# Antibody Mutations at the Interface with a Bacterial Zinc-Finger Domain Protein

The target is a bacterial zinc-finger domain-containing protein, or one domain of it: MQIPIDKLKTMVRGVARTQEKEYSCDDVYQLLDEFTEAVAQGKDVAKLMPLVQQHLEMCPDCREEFEALLRVVRAAQPGA

The starting antibody Fv, numbered sequentially along each chain, is: VH: QVQLVQSGAEVKKPGASVKVSCKAFGYTFTNQGMHWVRQAPGQGLEWVGWIFPYNDDIRYAQKFQGRVTMTRDTSISTAYMELSRLRSDDTAVYYCARRNILDPEDRDSWGQGTMVTVSS VL: DIQMTQSPSSVSASVGDRVTIACQASQYIRNDLNWYQQRPGKAPQLLIYKNEPASSGVPSRFSGSGSGTDFTLTINSLQPEDFATYYCQQEYSLPWTFGGGTKLEIK

Predicted structure:
Amino acid sequence: MQIPIDKLKTMVRGVARTQEKEYSCDDVYQLLDEFTEAVAQGKDVAKLMPLVQQHLEMCPDCREEFEALLRVVRAAQPGA
Amino acid sequence: QVQLVQSGAEVKKPGASVKVSCKAFGYTFTNQGMHWVRQAPGQGLEWVGWIFPYNDDIRYAQKFQGRVTMTRDTSISTAYMELSRLRSDDTAVYYCARRNILDPEDRDSWGQGTMVTVSS
Amino acid sequence: DIQMTQSPSSVSASVGDRVTIACQASQYIRNDLNWYQQRPGKAPQLLIYKNEPASSGVPSRFSGSGSGTDFTLTINSLQPEDFATYYCQQEYSLPWTFGGGTKLEIK
Repeated sequence: MQIPIDKLKTMVRGVARTQEKEYSCDDVYQLLDEFTEAVAQGKDVAKLMPLVQQHLEMCPDCREEFEALLRVVRAAQPGA
Repeated sequence: QVQLVQSGAEVKKPGASVKVSCKAFGYTFTNQGMHWVRQAPGQGLEWVGWIFPYNDDIRYAQKFQGRVTMTRDTSISTAYMELSRLRSDDTAVYYCARRNILDPEDRDSWGQGTMVTVSS
Repeated sequence: DIQMTQSPSSVSASVGDRVTIACQASQYIRNDLNWYQQRPGKAPQLLIYKNEPASSGVPSRFSGSGSGTDFTLTINSLQPEDFATYYCQQEYSLPWTFGGGTKLEIK
């Protein structure tokens, strides 16, 4: 049985919401695709996912991954 | 468009405390970290600490641990840095600064600086 | 804490010269190295972010290079408005740490 990526992302968001504490690198990696897509769409991600934002300000490895992914997502957007 | 406005210059005696304010405009204050950096006259830049206003998460440079307190008031989008037991080598310009990791055209904003002079 | 060693502490140069400023980190910091320009009496302004211009307003004569521990800011064809002090700054981890600064004086 294959779980669709959108369903998996929703399940991960539900777990993160029930744990409003400092995020680990593993927590952030599970949410990074959604965070990055929201950034690329111009959404207020800091309001939507503040603990991801906080971790990226403190963790260079996660921040580097985010910046690389953002470049890829923006290159795939219409008009890019 | 993003602007950080700091409180005015202060003159203090050794042993006193000072509290510097930094009011944020043009972005959602609770959702980005605020750094404090100081610069003694004719000297380089020295990081004091960082606060994340959403959940009041704080990091202090080891040098200031025990003498610095960072706070914020989210209702007025204002960050504060208080330094206690002042000594003459705390004389410096104190800056608040925000780093935006999301937008390459809006990476960095600094307040105008607050001169704190500690003298007998 | 990551120590940043910056050299030279000052340099005097003429308009049109090429100036190179060096910065060395006490440990590996990837390319998480930024450069600030500070004019007298003003707050620092971010000039170079991870070897890239910090914004579209940064003149093309400024370039950053390096990775790991050794980094360079280069100013090609120095202009009168480039009189300032320059600081490197690592963003690899907190605390932010800065180089000691390089004061650029124009002849």

All structures and outcomes here are model predictions, so experiments could tell a different story.

## The heavy-chain and light-chain loops

The first variant combines heavy T28K and heavy F52N. Heavy T28 only grazes target D44, while the ring of heavy F52 lies across target P50, Q53, Q54 and E57. The calculation disfavors the pair, so the starting design stays. Heavy K28 forms a salt bridge with target D44, but heavy N52 offers only a hydrogen bond to target Q54. The new polar contacts probably fail to repay the lost aromatic surface, though neither mutation is tested alone.

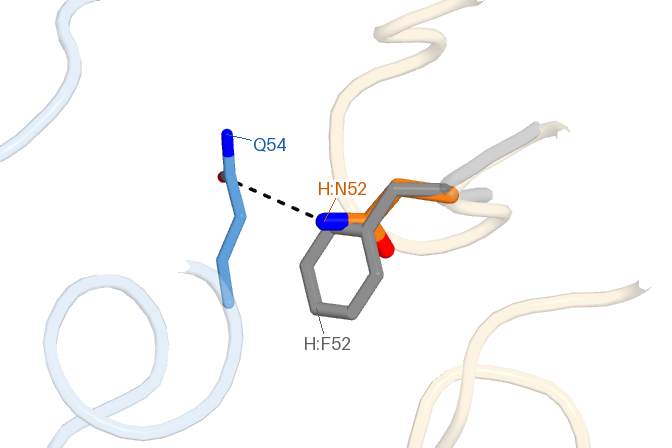
Heavy F52N near target Q54, with the old binder overlaid on the new pose, the old side chain gray, the new one orange and the target blue. In every panel, a dashed line is a polar contact in that particular model; some don't hold up in repeat predictions, and the text doesn't count them.

Light K50N replaces a CDR-L2 lysine that pairs with target E67 but also sits near the positive target R63. The score is about the same, and the mutation is dropped. Light N50 makes no lasting contact, and light Y49 loses its hydrogen bond to target E67. Removing attraction and repulsion together may leave the balance unchanged.

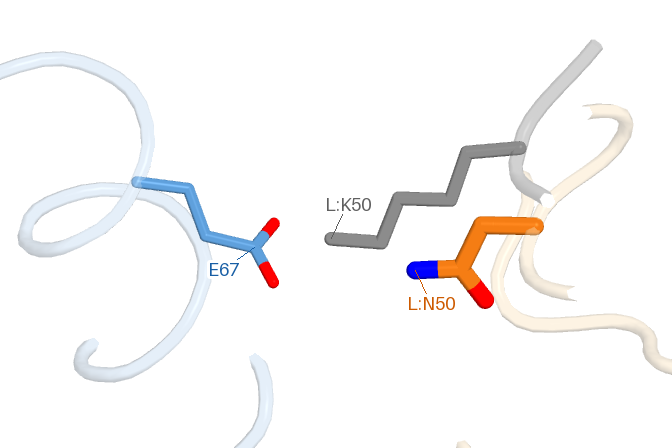
Light K50N beside target E67.

In CDR-H3, heavy I101F and heavy L102M come together. Heavy I101 rests on target L56, and heavy L102 on target F35 and F66. The calculation shows no preference, and the starting design remains. Heavy F101 meets target E57 and R63, while heavy M102 touches target V39, V45 and F66 and hydrogen-bonds through its backbone to target R74. The loop seems to exchange one set of contacts for an equivalent set.

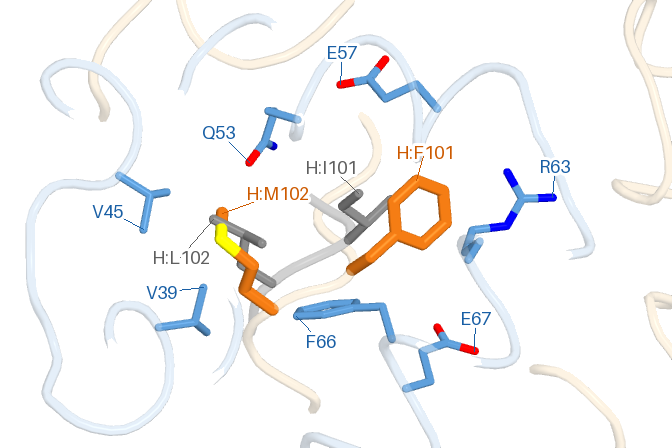
Heavy I101F and L102M among target V39, V45, E57, R63 and F66.

Light Y92Q removes a CDR-L3 ring that leans on target P60. Binding is expected to be similar, and the variant is set aside. The glutamine hardly reaches that proline, and light R30 loses its packing against target P60 and E64, which suggests that these contacts contribute little.

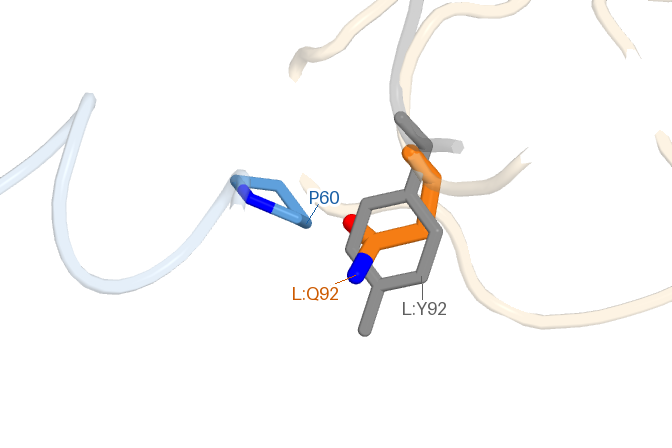
Light Y92Q next to target P60.

## CDR-H2 and positions around the contact surface

Heavy D57N alters an aspartate that hydrogen-bonds to target Q54 while lying close to the negative target E22. This variant is expected to be a stronger binder and becomes the best design so far. Heavy N57 keeps the bond to target Q54 and adds bonds to target E22 and the backbone of target K21, which heavy N55 now reaches too. The likely reason is that asparagine preserves the shape of aspartate while replacing a repelling charge with a hydrogen-bond donor.

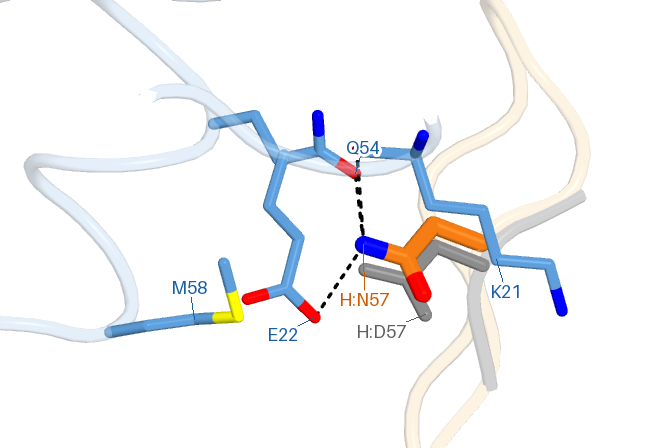
Heavy D57N with target K21, E22, Q54 and M58.

Next come heavy D56G and light P95S. Heavy D56 just brushes target K21, and light P95, in CDR-L3, has no stable contact. The pair is superior by the score, and both mutations are carried forward. Neither new residue engages the target, so the contacts do not explain the gain. Freer loop backbones or less negative charge near an acidic target might help, but the mutations cannot be judged separately.

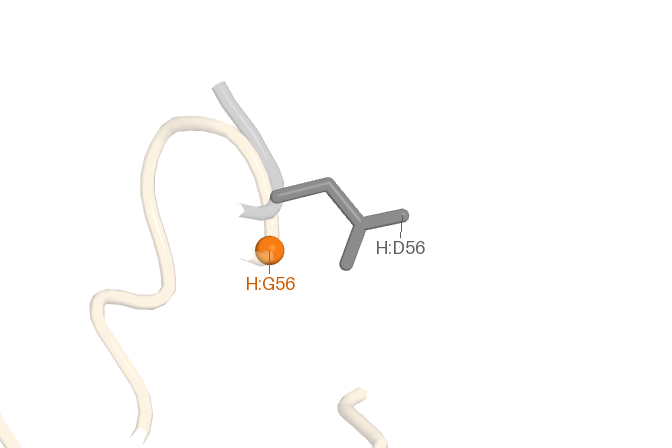
Heavy D56G, with no target residue close enough to draw.

Light L33V shortens a CDR-L1 residue that makes no regular contact with the target. The calculation rates it level with the best design so far, and it is not kept. The valine also stays off the interface, and although heavy L102 loses touch with target V39, this carries no evident cost.

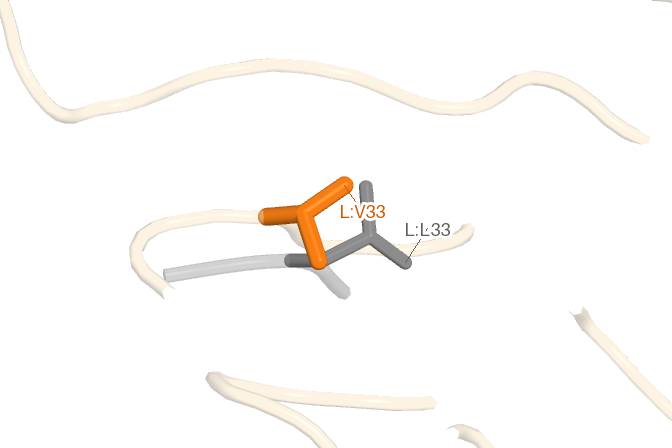
Light L33V, with no target residue within drawing distance.

Heavy T28Y is paired with heavy W50R. Heavy T28 lies at the fringe of target D44, whereas heavy W50 covers target Q54 and M58 and hydrogen-bonds to target E57. The variant is expected to be a much weaker binder and is discarded. Heavy Y28 touches target K47, and heavy R50 forms a salt bridge with target E57, but the tryptophan's packing disappears, as does the bridge from heavy R59 to target E22. Loss of the central indole is the more plausible cause, although the pairing leaves this unproven.

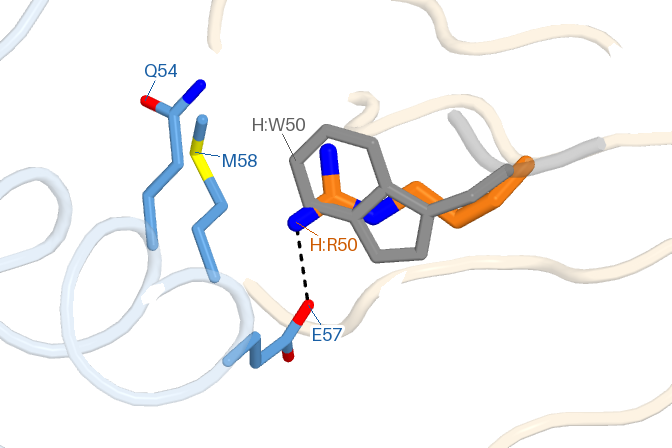
Heavy W50R facing target Q54, E57 and M58.

## The hydrophobic patch and the polar rim

Heavy L102E and light R30K change separate regions. Heavy L102 now contacts target F35, V39, Q53 and F66, and light R30 forms salt bridges with target D61 and E64. The score hardly moves, and neither mutation is retained. Light K30 preserves those bridges, while heavy E102 keeps contact with target V39 and gains a backbone hydrogen bond to target R74. The leucine's full hydrophobic contact appears dispensable, unless the lysine masks its loss.

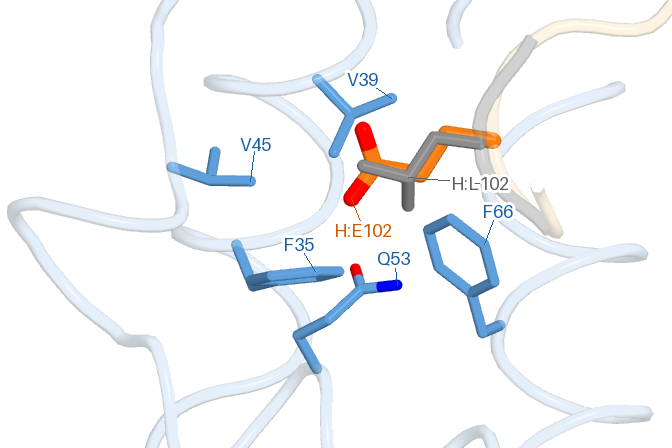
Heavy L102E among target F35, V39, V45, Q53 and F66.

Heavy Q32L and light L94D both alter marginal contacts: heavy Q32 skims target Q53 and E57, and light L94 skims target E57 and M58. The calculation neither favors nor disfavors the pair, which is left behind. Heavy L32 remains marginal, and light D94 settles against target M58. Packing gained nearby may be offset by the hydrogen bonds that CDR-H2 loses to target K21 and E22.

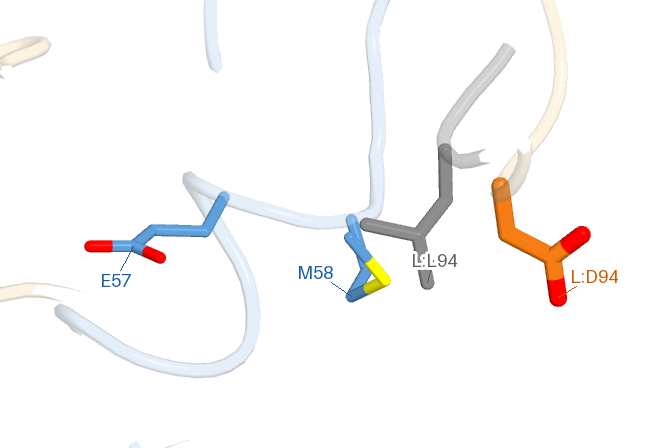
Light L94D near target E57 and M58.

Heavy N55D puts a charge on a residue that hydrogen-bonds to target Q54 and the backbone of target K21. Predicted binding is essentially unchanged, so asparagine stays. Aspartate, which lacks the amide donor, retains only the bond to target Q54. The backbone bond therefore seems to be of minor importance.

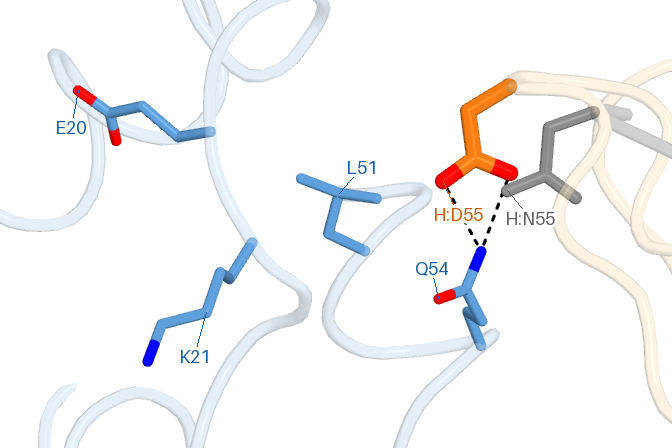
Heavy N55D with target E20, K21, L51 and Q54.

## CDR-H1 and CDR-H2 along the target helices

Heavy Q32H returns to the glutamine that only lightly touches target Q53 and E57. The calculation favors this variant, making it the best design so far. Histidine touches the same residues just as lightly, while heavy I101 gains contact with target E57 and light Y49 loses its hydrogen bond to target E67. Direct contacts do not account for the improvement. The imidazole may support the neighboring loops in a way that glutamine does not.

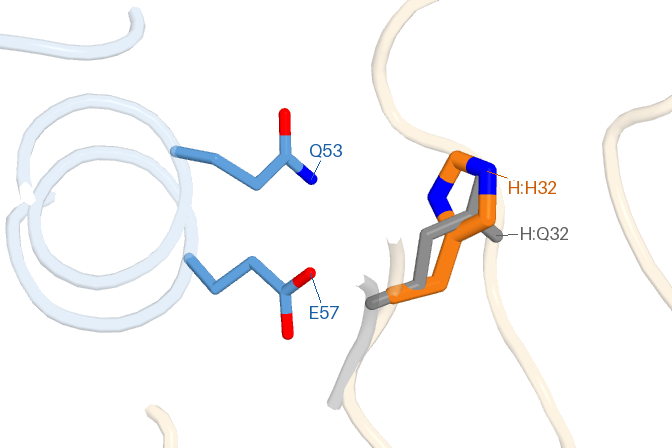
Heavy Q32H beside target Q53 and E57.

Heavy N31F replaces an asparagine that hydrogen-bonds to target D44 and sits against target A46. By the score it is a tie, and the asparagine is retained. The ring spreads over target A46, K47 and P50, apparently gaining about as much from packing as it gives up with the hydrogen bond.

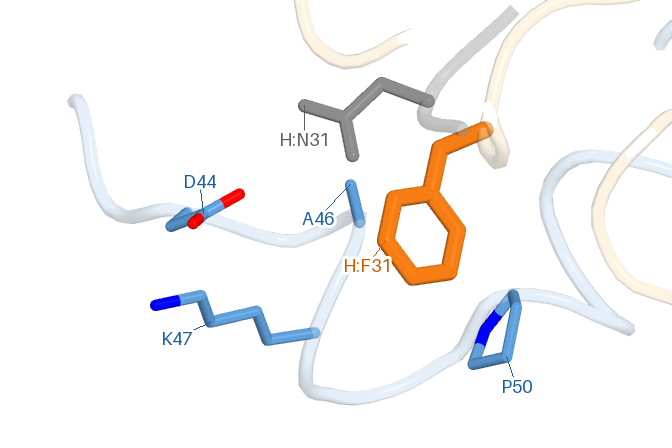
Heavy N31F with target D44, A46, K47 and P50.

Heavy N55D now returns alongside heavy N57R. Both asparagines contact target K21 and Q54, and heavy N57 also hydrogen-bonds to target E22. The combination is far inferior by the score and is rejected. Heavy R57 forms a salt bridge with target E22, and both new residues bond to target Q54, but their contacts with target K21 vanish, and heavy W50 loses its hydrogen bond to target E57. Since heavy N55D alone is neutral in an earlier background, the long arginine, alone or together with the aspartate, probably disturbs this network.

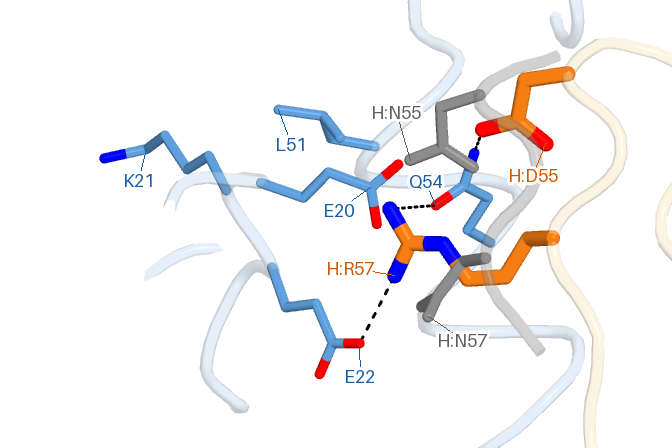
Heavy N55D and N57R near target K21, E22 and Q54.

## CDR-H3 and the center of the interface

Heavy L102I moves the branch point of the side chain that lies against target F35, V39, Q53 and F66. The variant is expected to bind about equally well and is not adopted. Isoleucine loses target Q53 but keeps the hydrophobic partners, consistent with an exchange between residues of equal size.

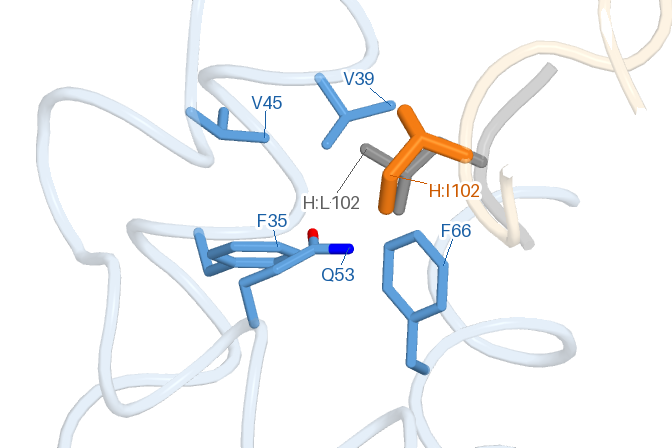
Heavy L102I among target F35, V39, Q53 and F66.

Heavy L102F puts an aromatic ring in place of the same leucine, against the same patch. This one is expected to be a weaker binder, so leucine stays. Phenylalanine keeps the old partners, adds target V45 and makes a backbone hydrogen bond to target R74. Elsewhere, however, heavy N31 separates from target D44 and A46, and heavy W50 from target Q54. The bulky, rigid ring may shift the antibody, improving local contact at the expense of the wider fit.

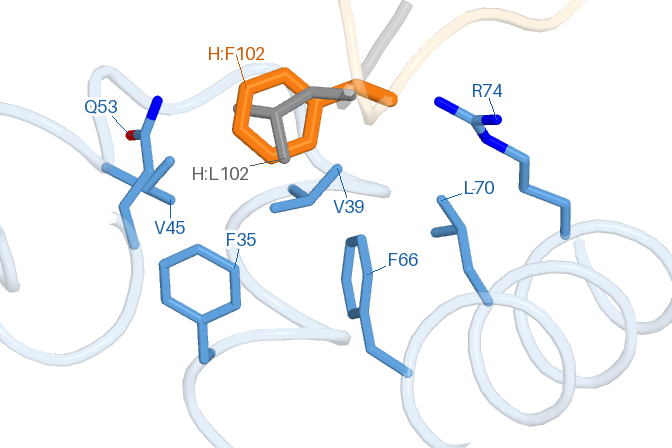
Heavy L102F with target F35, V39, V45, F66 and R74.

Heavy F52R is combined with light K50R. Heavy F52 spans target P50, Q53, Q54 and E57, and light K50 pairs with target E67 near target R63. The calculation strongly disfavors the variant, which is dropped. It cannot be placed reliably on the target, so its contacts are unknown. Because light K50N is tolerated and the other variant lacking heavy F52 also fares worse, loss of the ring is the leading suspect, though light R50 may contribute.

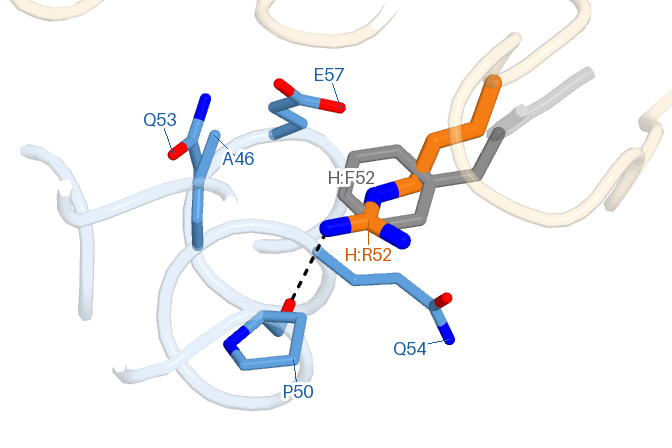
Heavy F52R with target A46, P50, Q53, Q54 and E57.

Heavy G33D adds a side chain to a CDR-H1 glycine whose backbone hydrogen-bonds to target E57. The result is far inferior by the score, and glycine is kept. Again the binding arrangement is too uncertain to yield contacts. The earlier structure suggests that aspartate would crowd and repel the very glutamate that the backbone holds.

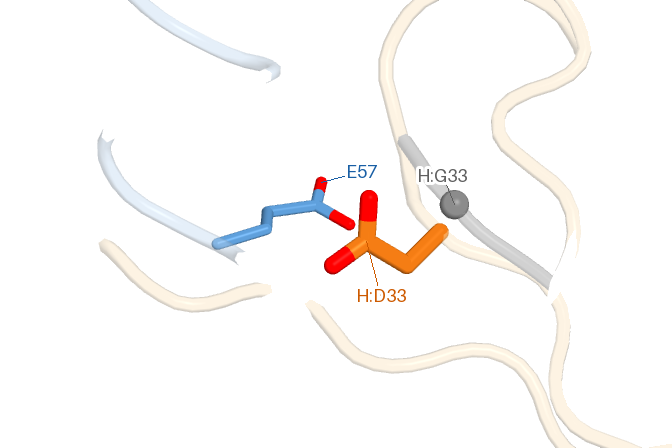
Heavy G33D near target E57, with the variant overlaid on the earlier design's pose.

## The interface as a whole

The best design overall carries heavy Q32H, D56G and D57N together with light P95S, and it is expected to be a much stronger binder than the starting antibody.

Its sequence is: VH: QVQLVQSGAEVKKPGASVKVSCKAFGYTFTNHGMHWVRQAPGQGLEWVGWIFPYNGNIRYAQKFQGRVTMTRDTSISTAYMELSRLRSDDTAVYYCARRNILDPEDRDSWGQGTMVTVSS VL: DIQMTQSPSSVSASVGDRVTIACQASQYIRNDLNWYQQRPGKAPQLLIYKNEPASSGVPSRFSGSGSGTDFTLTINSLQPEDFATYYCQQEYSLSWTFGGGTKLEIK

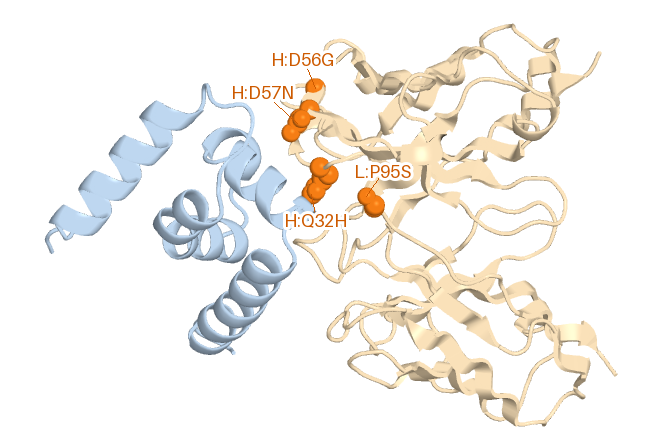
The whole final complex, with the target pale blue, the binder pale orange and the side chains that differ from the start as orange spheres.

The predictions favor a binder centered on the helical stretch from target P50 to M58. Aromatic side chains at heavy 50 and 52 cover this surface, and glycine at heavy 33 lets the backbone reach target E57. Next to them, a neutral amide at heavy 57 suits target K21, E22 and Q54. Histidine at heavy 32 is also favored, as is the combination of glycine at heavy 56 and serine at light 95, for reasons the contacts leave open.

The periphery is more permissive. Leucine or isoleucine at heavy 102 fits the patch formed by target F35, V39 and F66, and the flexible methionine and glutamate are tolerated in paired variants. Either arginine or lysine at light 30 can bridge to target D61 and E64, while the mutations tried at heavy 31, light 50 and light 92 make little computed difference.

The predictions argue against aspartate at heavy 33 or 57, where it would face a target glutamate, and against phenylalanine at heavy 102. They also disfavor the variants that give up a central aromatic ring or put arginine at heavy 50, 52 or 57, even when a new salt bridge forms.